Recognition of an acetyltransferase by a helical minibinder

A tryptophan in a loop is the most distinctive residue of this site on the [ribosomal protein bS18]-alanine N-acetyltransferase of Gammaproteobacteria. The rest of the site spans a helix, further loops and strands that mix nonpolar and charged side chains.

Target: MSDFHIRQMELSDLDAIQAIEQQVYPFPWASQIFIDSMEAGSLLVVMERQQRIIGYAVQSTAAGESQLLNIAIAPSEQGRGLGRVLLQWLIEQARNANSEMIFLEVRFSNQTAQSLYESMGFNEIGMRKAYYRVQGGKREDALVYALQLLSDDYFGSVSETIG

Starting binder: MEFKEITREEFKDFYDGGGFKEFAFYYIQFKYYLEDYYGDDDGDDFSVDDFEFDDLFELFVEYLKEQKELREEAEEIFKKQ

Co-folded model of the target and the binder:
Amino acid sequence: MSDFHIRQMELSDLDAIQAIEQQVYPFPWASQIFIDSMEAGSLLVVMERQQRIIGYAVQSTAAGESQLLNIAIAPSEQGRGLGRVLLQWLIEQARNANSEMIFLEVRFSNQTAQSLYESMGFNEIGMRKAYYRVQGGKREDALVYALQLLSDDYFGSVSETIG
Amino acid sequence: MEFKEITREEFKDFYDGGGFKEFAFYYIQFKYYLEDYYGDDDGDDFSVDDFEFDDLFELFVEYLKEQKELREEAEEIFKKQ
């Protein structure tokens, strides 16, 4: 029996999400980025326990690919495996949307997230130099990870649209 | 699968809100990156709308080229598994 559920993000969630953003990220997303993502048709979800938001994510899917754009667990809920649960759920959504791959970027300094992604089968595929802002006007590289999403139904793969 | 390159007309239609969703996949990250890159800590807002359209288009084309290269690298790595 889980004590949480995942549901679609609503505009009324953004104040609580912003509070978590400010605790988790050195350079939080502004609320407008979440709104832009909704308008673009991205998948935006919250993880909720007892009517409180404890995590959230934003993922886009198009042209047979998904991009995980933002994922966070509230600091008071970290260390309990919830990031893995939310990420696994997002992987399943990408499969259901017929994505061939999921891509994401992560700060070079964020080894906890890197270890999580690697443990879930993501491969490091590249790097973006000086991609992320750091305090004091410096910048930090991003590592780029990808996960290949293969259909378990081998016999159906030749009918998919490519390009 | 070959990554589709965007034409100026397609980007114009998308930028004006015509909503060709294939490019939304990359555009949110591109926009956020540019606004973060050109903004500062002192509260000066920067918007992609501050670019001339043709300059913004050229930057987005370069961003998509980088994404294509990363996708190709991923495909090579996965072939070796």
């Amino acid at each position: 029996m889980s004590d949480f559920h995942i549901r679609q993000m609503e505009l009324s969630d953004l104040d609580a999400i912003q509070a978590i953003e400010q605790q988790v990220y050195p350079f939080p997303w502004a609320s407008q980025i979440f709104i832009d993502s909704m308008e673009a048709g991205s998948l935006l979800v919250v993880m909720e326990r007892q009517q409180r938001i404890i995590g959230y994510a934003v993922q886009s899917t198009a042209a047979g690919e998904s991009q995980l754009l933002n994922i966070a667990i509230a600091p008071s809920e970290q260390g309990r495996g919830l990031g893995r649960v939310l990420l696994q759920w997002l992987i399943e959504q990408a499969r259901n949307a017929n994505s061939e791959m999921i891509f994401l970027e992560v700060r070079f300094s964020n080894q906890t997230a890197q270890s999580l992604y690697e443990s879930m089968g993501f491969n490091e595929i590249g790097m973006r130099k000086a991609y992320y802002r750091v305090q004091g006007g410096k910048r930090e590289d991003a590592l780029v990870y990808a996960l290949q999403l293969l259909s378990d139904d081998y016999f159906g793969s030749v009918s998919e649209t490519i390009g | 699968m070959e990554f589709k390159e965007i034409t100026r007309e397609e980007f114009k239609d998308f930028y004006d809100g015509g909503g060709f969703k294939e490019f939304a996949f990359y555009y949110i990250q591109f926009k956020y990156y540019l606004e973060d890159y050109y903004g500062d800590d002192d509260g000066d807002d920067f918007s992609v709308d501050d670019f001339e359209f043709d300059d913004l288009f050229e930057l987005f084309v370069e961003y998509l080229k980088e994404q294509k290269e990363l996708r190709e690298e991923a495909e090579e790595i996965f072939k070796k598994q």

Every structure and binding outcome here is computed, and none is measured. The binder has 81 residues. Its second helix lies against target W29, I33 and the strands around A62, and its third covers target M101, F103 and I125. Each mutant is made from the best design so far, initially the starting binder, and only swaps that improve on it are kept.

Relative to the starting binder, E73H/I77Q is predicted to bind worse. In the third helix, H73 gains a hydrogen bond to the backbone of target I125, but Q77 only grazes that residue, where isoleucine rested against it. Lost nonpolar contact may outweigh the new bond.

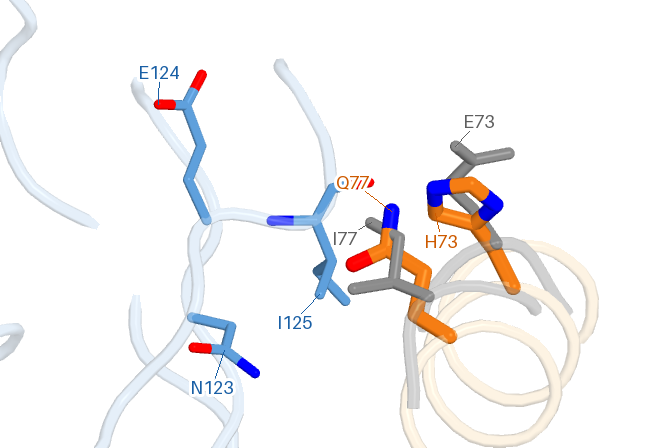
E73H/I77Q beside target N123, E124 and I125, with old side chains gray, new ones orange and target residues blue. Throughout, dashed lines are the polar contacts of just the one model drawn; a bond that most other predictions lack is treated as absent in the text.

Bearing E22N/I28A, the binder is expected to bind less strongly. Both swaps lie in the second helix, where position 22 has little contact to lose. Alanine cannot reach target D36 as I28 does, which may explain the decline.

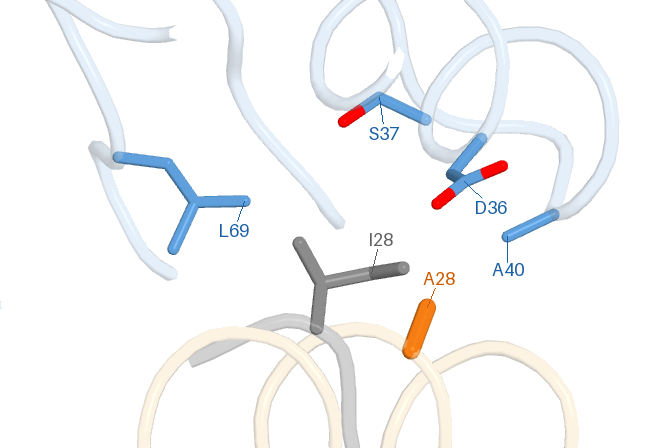
I28A with target D36, S37, A40 and L69.

The computed effect of L70K/E73L is reduced engagement. K70 keeps leucine's contact with target V144 and forms a salt bridge to E105, but sits near the like charge of R128. Binder Q29 meanwhile loses its bond to target E105, and L73 stays peripheral. The cost of placing a charge here may exceed its return.

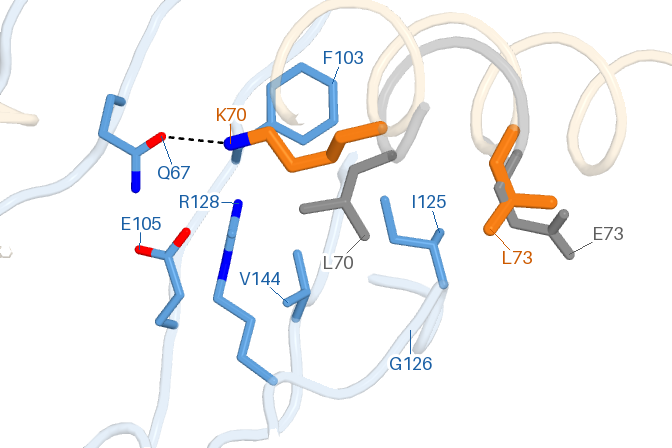
L70K/E73L with target F103, E105, I125, R128 and V144.

Against the best design so far, Q29M/F78H is predicted to bind worse. M29 gains contact with target W29 but gives up Q67 and the bond to E105. Binder F78 nestles among target M101, N123, A146, L147 and Q148, whereas the smaller, more polar histidine retains only Q148. Either loss could matter.

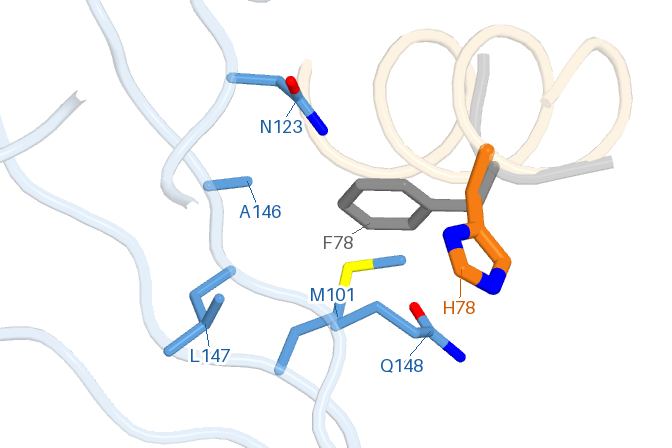
F78H with target M101, N123, A146, L147 and Q148.

With Y26F/I28F, the binder is modelled as binding less strongly. Removing the hydroxyl of Y26 removes its hydrogen bond to target E65. The bulkier F28 adds contact with target A40, apparently too little to offset this and the lost bond from binder Q29 to target E105.

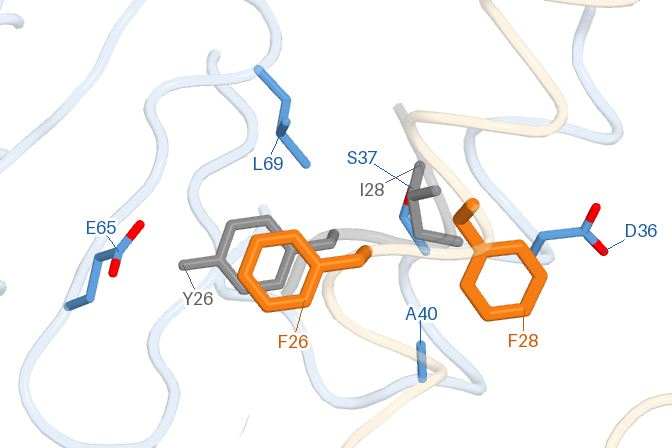
Y26F/I28F with target D36, A40 and E65.

The predicted effect of Q67F/R71E is a large drop in engagement. Binder Q67 had a hydrogen bond to target R128, and R71 lay against target F103 while pairing with E65. A glutamate facing E65 plausibly turns attraction into repulsion, but the mutant cannot be placed reliably, so its contacts are unknown.

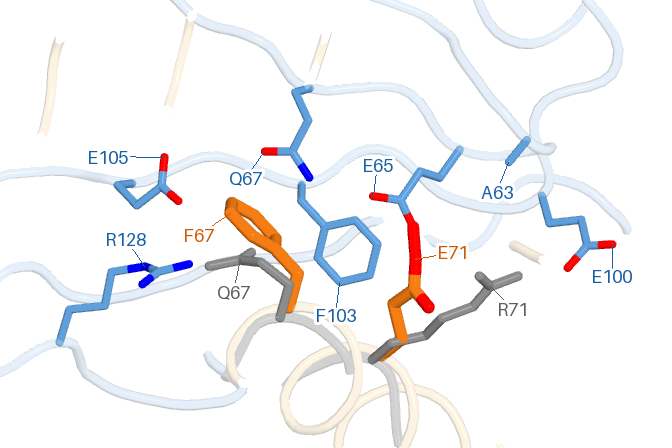
Q67F/R71E with target E65, F103 and R128.

Relative to the best design so far, D40R/Y63V is expected to bind about the same. D40, in a loop, only brushes target R133, as Y63 in the third helix does R128. Neither replacement makes a lasting contact, so little seems to be at stake.

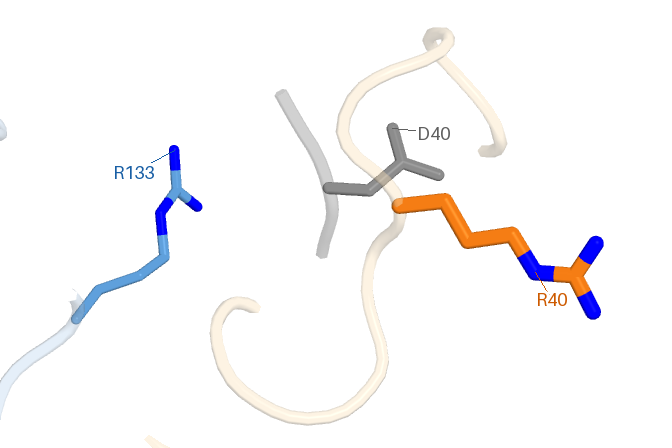
D40R with target R133.

Bearing F25Y/E35F, the binder is predicted to bind more strongly, and both swaps are kept. Y25 holds target T61 and A62 but releases S60 and Q67. Position 35, previously unengaged, now lays a ring against target F27, W29 and I33, and gains a backbone hydrogen bond with R133. Covering this nonpolar patch is the likelier benefit, though the swaps are not tested apart.

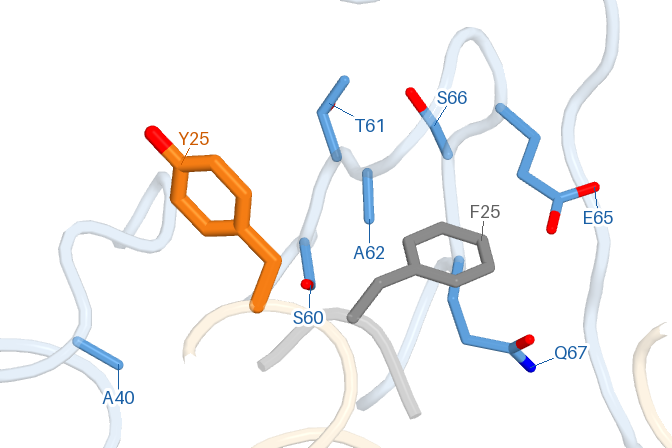
F25Y with target S60, T61, A62 and Q67.

The computed effect of F20D/D36E is improved engagement, and this pair also carries forward. Loop position 20 has no stable target contact either way. E36, like the aspartate before it, touches target Y131 and Y132 and shares a backbone bond with R139. Binder Y25 gains a hydrogen bond to target E65, but contacts at the swapped positions do not explain the result.

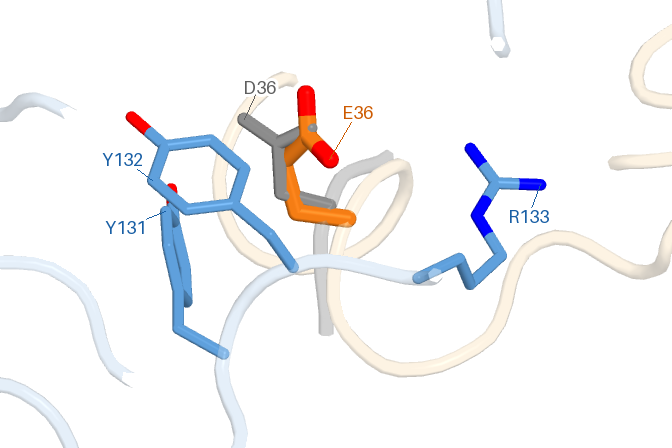
D36E with target Y131, Y132 and R133.

Compared with this new best design, F35A/F78S is predicted to bind worse. A35 withdraws from target W29 and scarcely reaches I33, while S78 keeps only target Q148, to which it hydrogen-bonds. Removing two rings probably uncovers both nonpolar patches, and a new salt bridge from binder E36 to target R133 does not compensate.

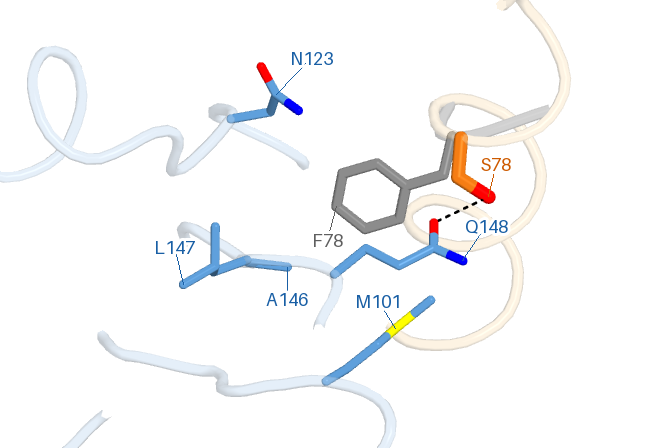
F78S with target M101, A146, L147 and Q148.

Carrying Q29L/Y32K, the binder is expected to bind more strongly, and this mutant becomes the best design so far. L29 adds target L69 to its contact with Q67. K32 lies along target W29, as tyrosine did, and also touches L69, pairs with E105 and hydrogen-bonds to Y131. Lysine seems well suited, with a hydrocarbon stem for the nonpolar surface and a charged tip for the acid beyond.

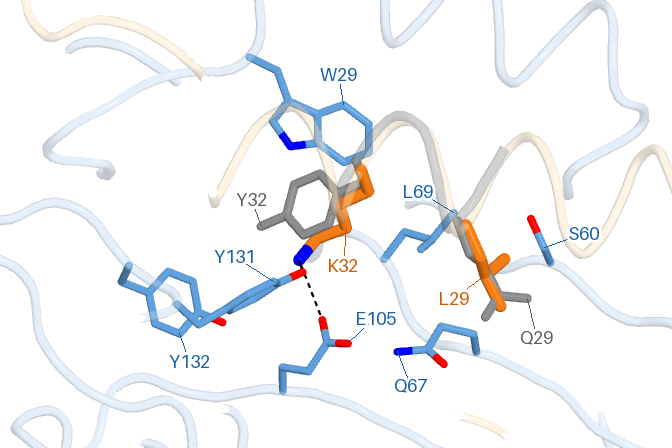
Q29L/Y32K with target W29, Q67, L69, E105 and Y131.

The modelled effect of L29A/K31L is little change in engagement, so neither swap is kept. A29 scarcely meets target Q67 and L69, and L31 replaces a salt bridge to target D36 with simple contact. Either the old contacts are dispensable or new ones, such as a bond from binder Y25 to target Q67, make up for them.

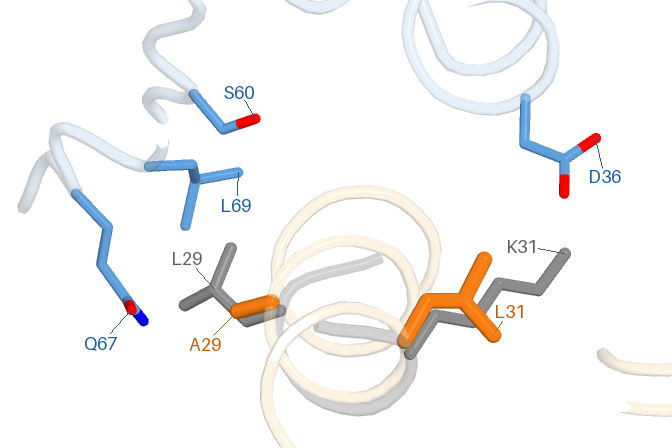
L29A/K31L with target D36, Q67 and L69.

Relative to the best design so far, Y33M/F78Y is predicted to bind worse. M33 keeps target Y131 but loses R128. Y78 retains the phenylalanine's contacts and adds hydrogen bonds to target N123 and the backbone of G121, A146 and Q148. The loss at position 33, or the cost of stripping water from a hydroxyl, may outweigh those bonds.

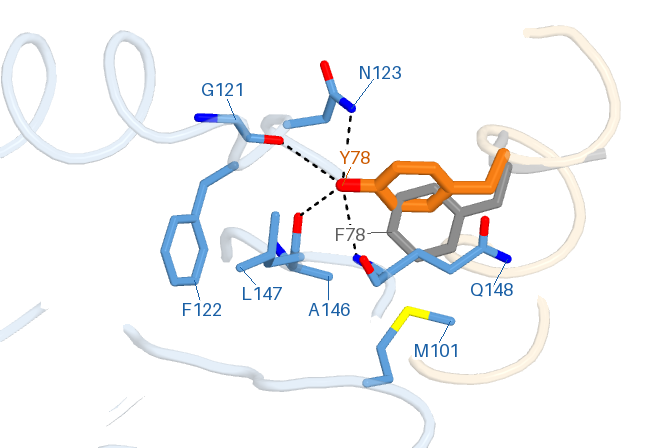
F78Y with target M101, G121, N123, A146 and Q148.

Bearing Y33L/E36R, the binder is computed to bind less strongly. Both positions keep their partners, and R36 adds a bond to the backbone of target F27. However, binder K32 loses its bond to target Y131, and binder F35 its bond to target R133. A positive charge may be unwelcome near target R133 and R139, or the ring at position 33 may be missed.

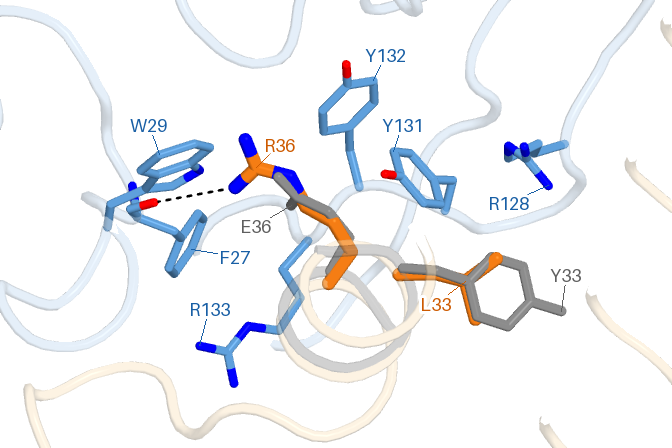
Y33L/E36R with target F27, R128, Y131, Y132 and R133.

For K21V/I28V, predicted engagement is comparable to that of the best design so far. Position 21 skims target A62 either way. V28 trades close contact with target D36, S37 and A40 for lighter, scattered touches, suggesting that a smaller branched side chain suffices.

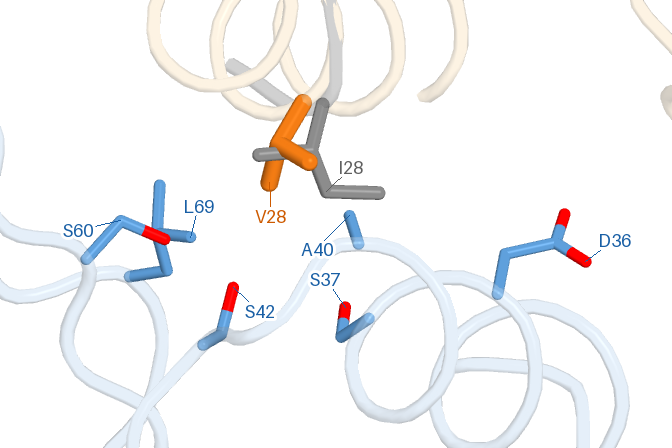
I28V with target D36, S37, A40 and S42.

Against the best design so far, Y25W/E73K is expected to bind worse. W25 covers the same target residues as tyrosine but lacks its hydrogen bond to E65, while K73 still rests on target I125. Binder R71 also loses its links to target A63 and E100, so a weakened polar network is a plausible cause.

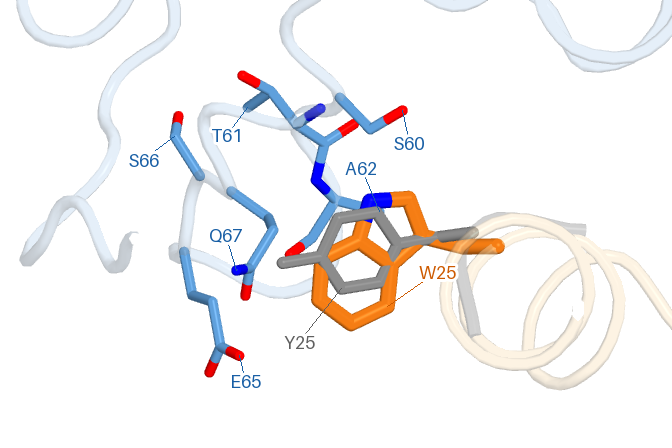
Y25W with target S60, T61, A62 and E65.

With F35R/E73A, the binder is predicted to bind with about unchanged strength. A73 largely lets go of target I125. R35 still lies against target W29 and I33 and bonds to the backbone of F27 and P28, though it nears the like charge of R133. A long side chain can apparently stand in for the ring.

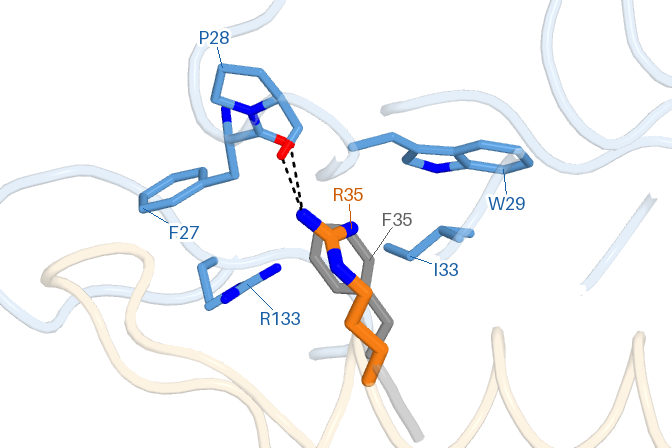
F35R with target F27, P28, W29, I33 and R133.

The best design overall carries F20D/F25Y/Q29L/Y32K/E35F/D36E. It is predicted to bind far better than the starting binder, and its interface is modelled with confidence.

Final binder: MEFKEITREEFKDFYDGGGDKEFAYYYILFKKYLFEYYGDDDGDDFSVDDFEFDDLFELFVEYLKEQKELREEAEEIFKKQ

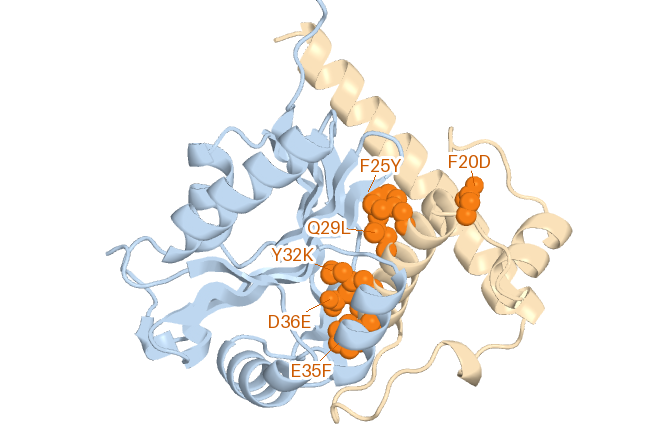
The final complex, with the target pale blue, the binder pale orange and side chains that differ from the start as orange spheres.

Because the swaps come in pairs, preferences at single positions remain inferences. On the binder's second helix, the predictions favor a large side chain at 35 to cover target W29 and I33, lysine at 32 to reach target E105, and tyrosine at 25 to bond with target E65. They also favor a branched residue at 28, tyrosine at 33, and glutamate at 36 together with aspartate at loop position 20. Positions 29 and 31 appear more tolerant.

On the third helix, they favor nonpolar residues at 70 and 77 against target V144 and I125, arginine at 71 facing target E65 and E100, and phenylalanine at 78 beside target M101 and A146. They argue against alanine at 28 or 35, lysine at 70, smaller or more polar residues at 78 and, most sharply, an acid at 71 combined with phenylalanine at 67.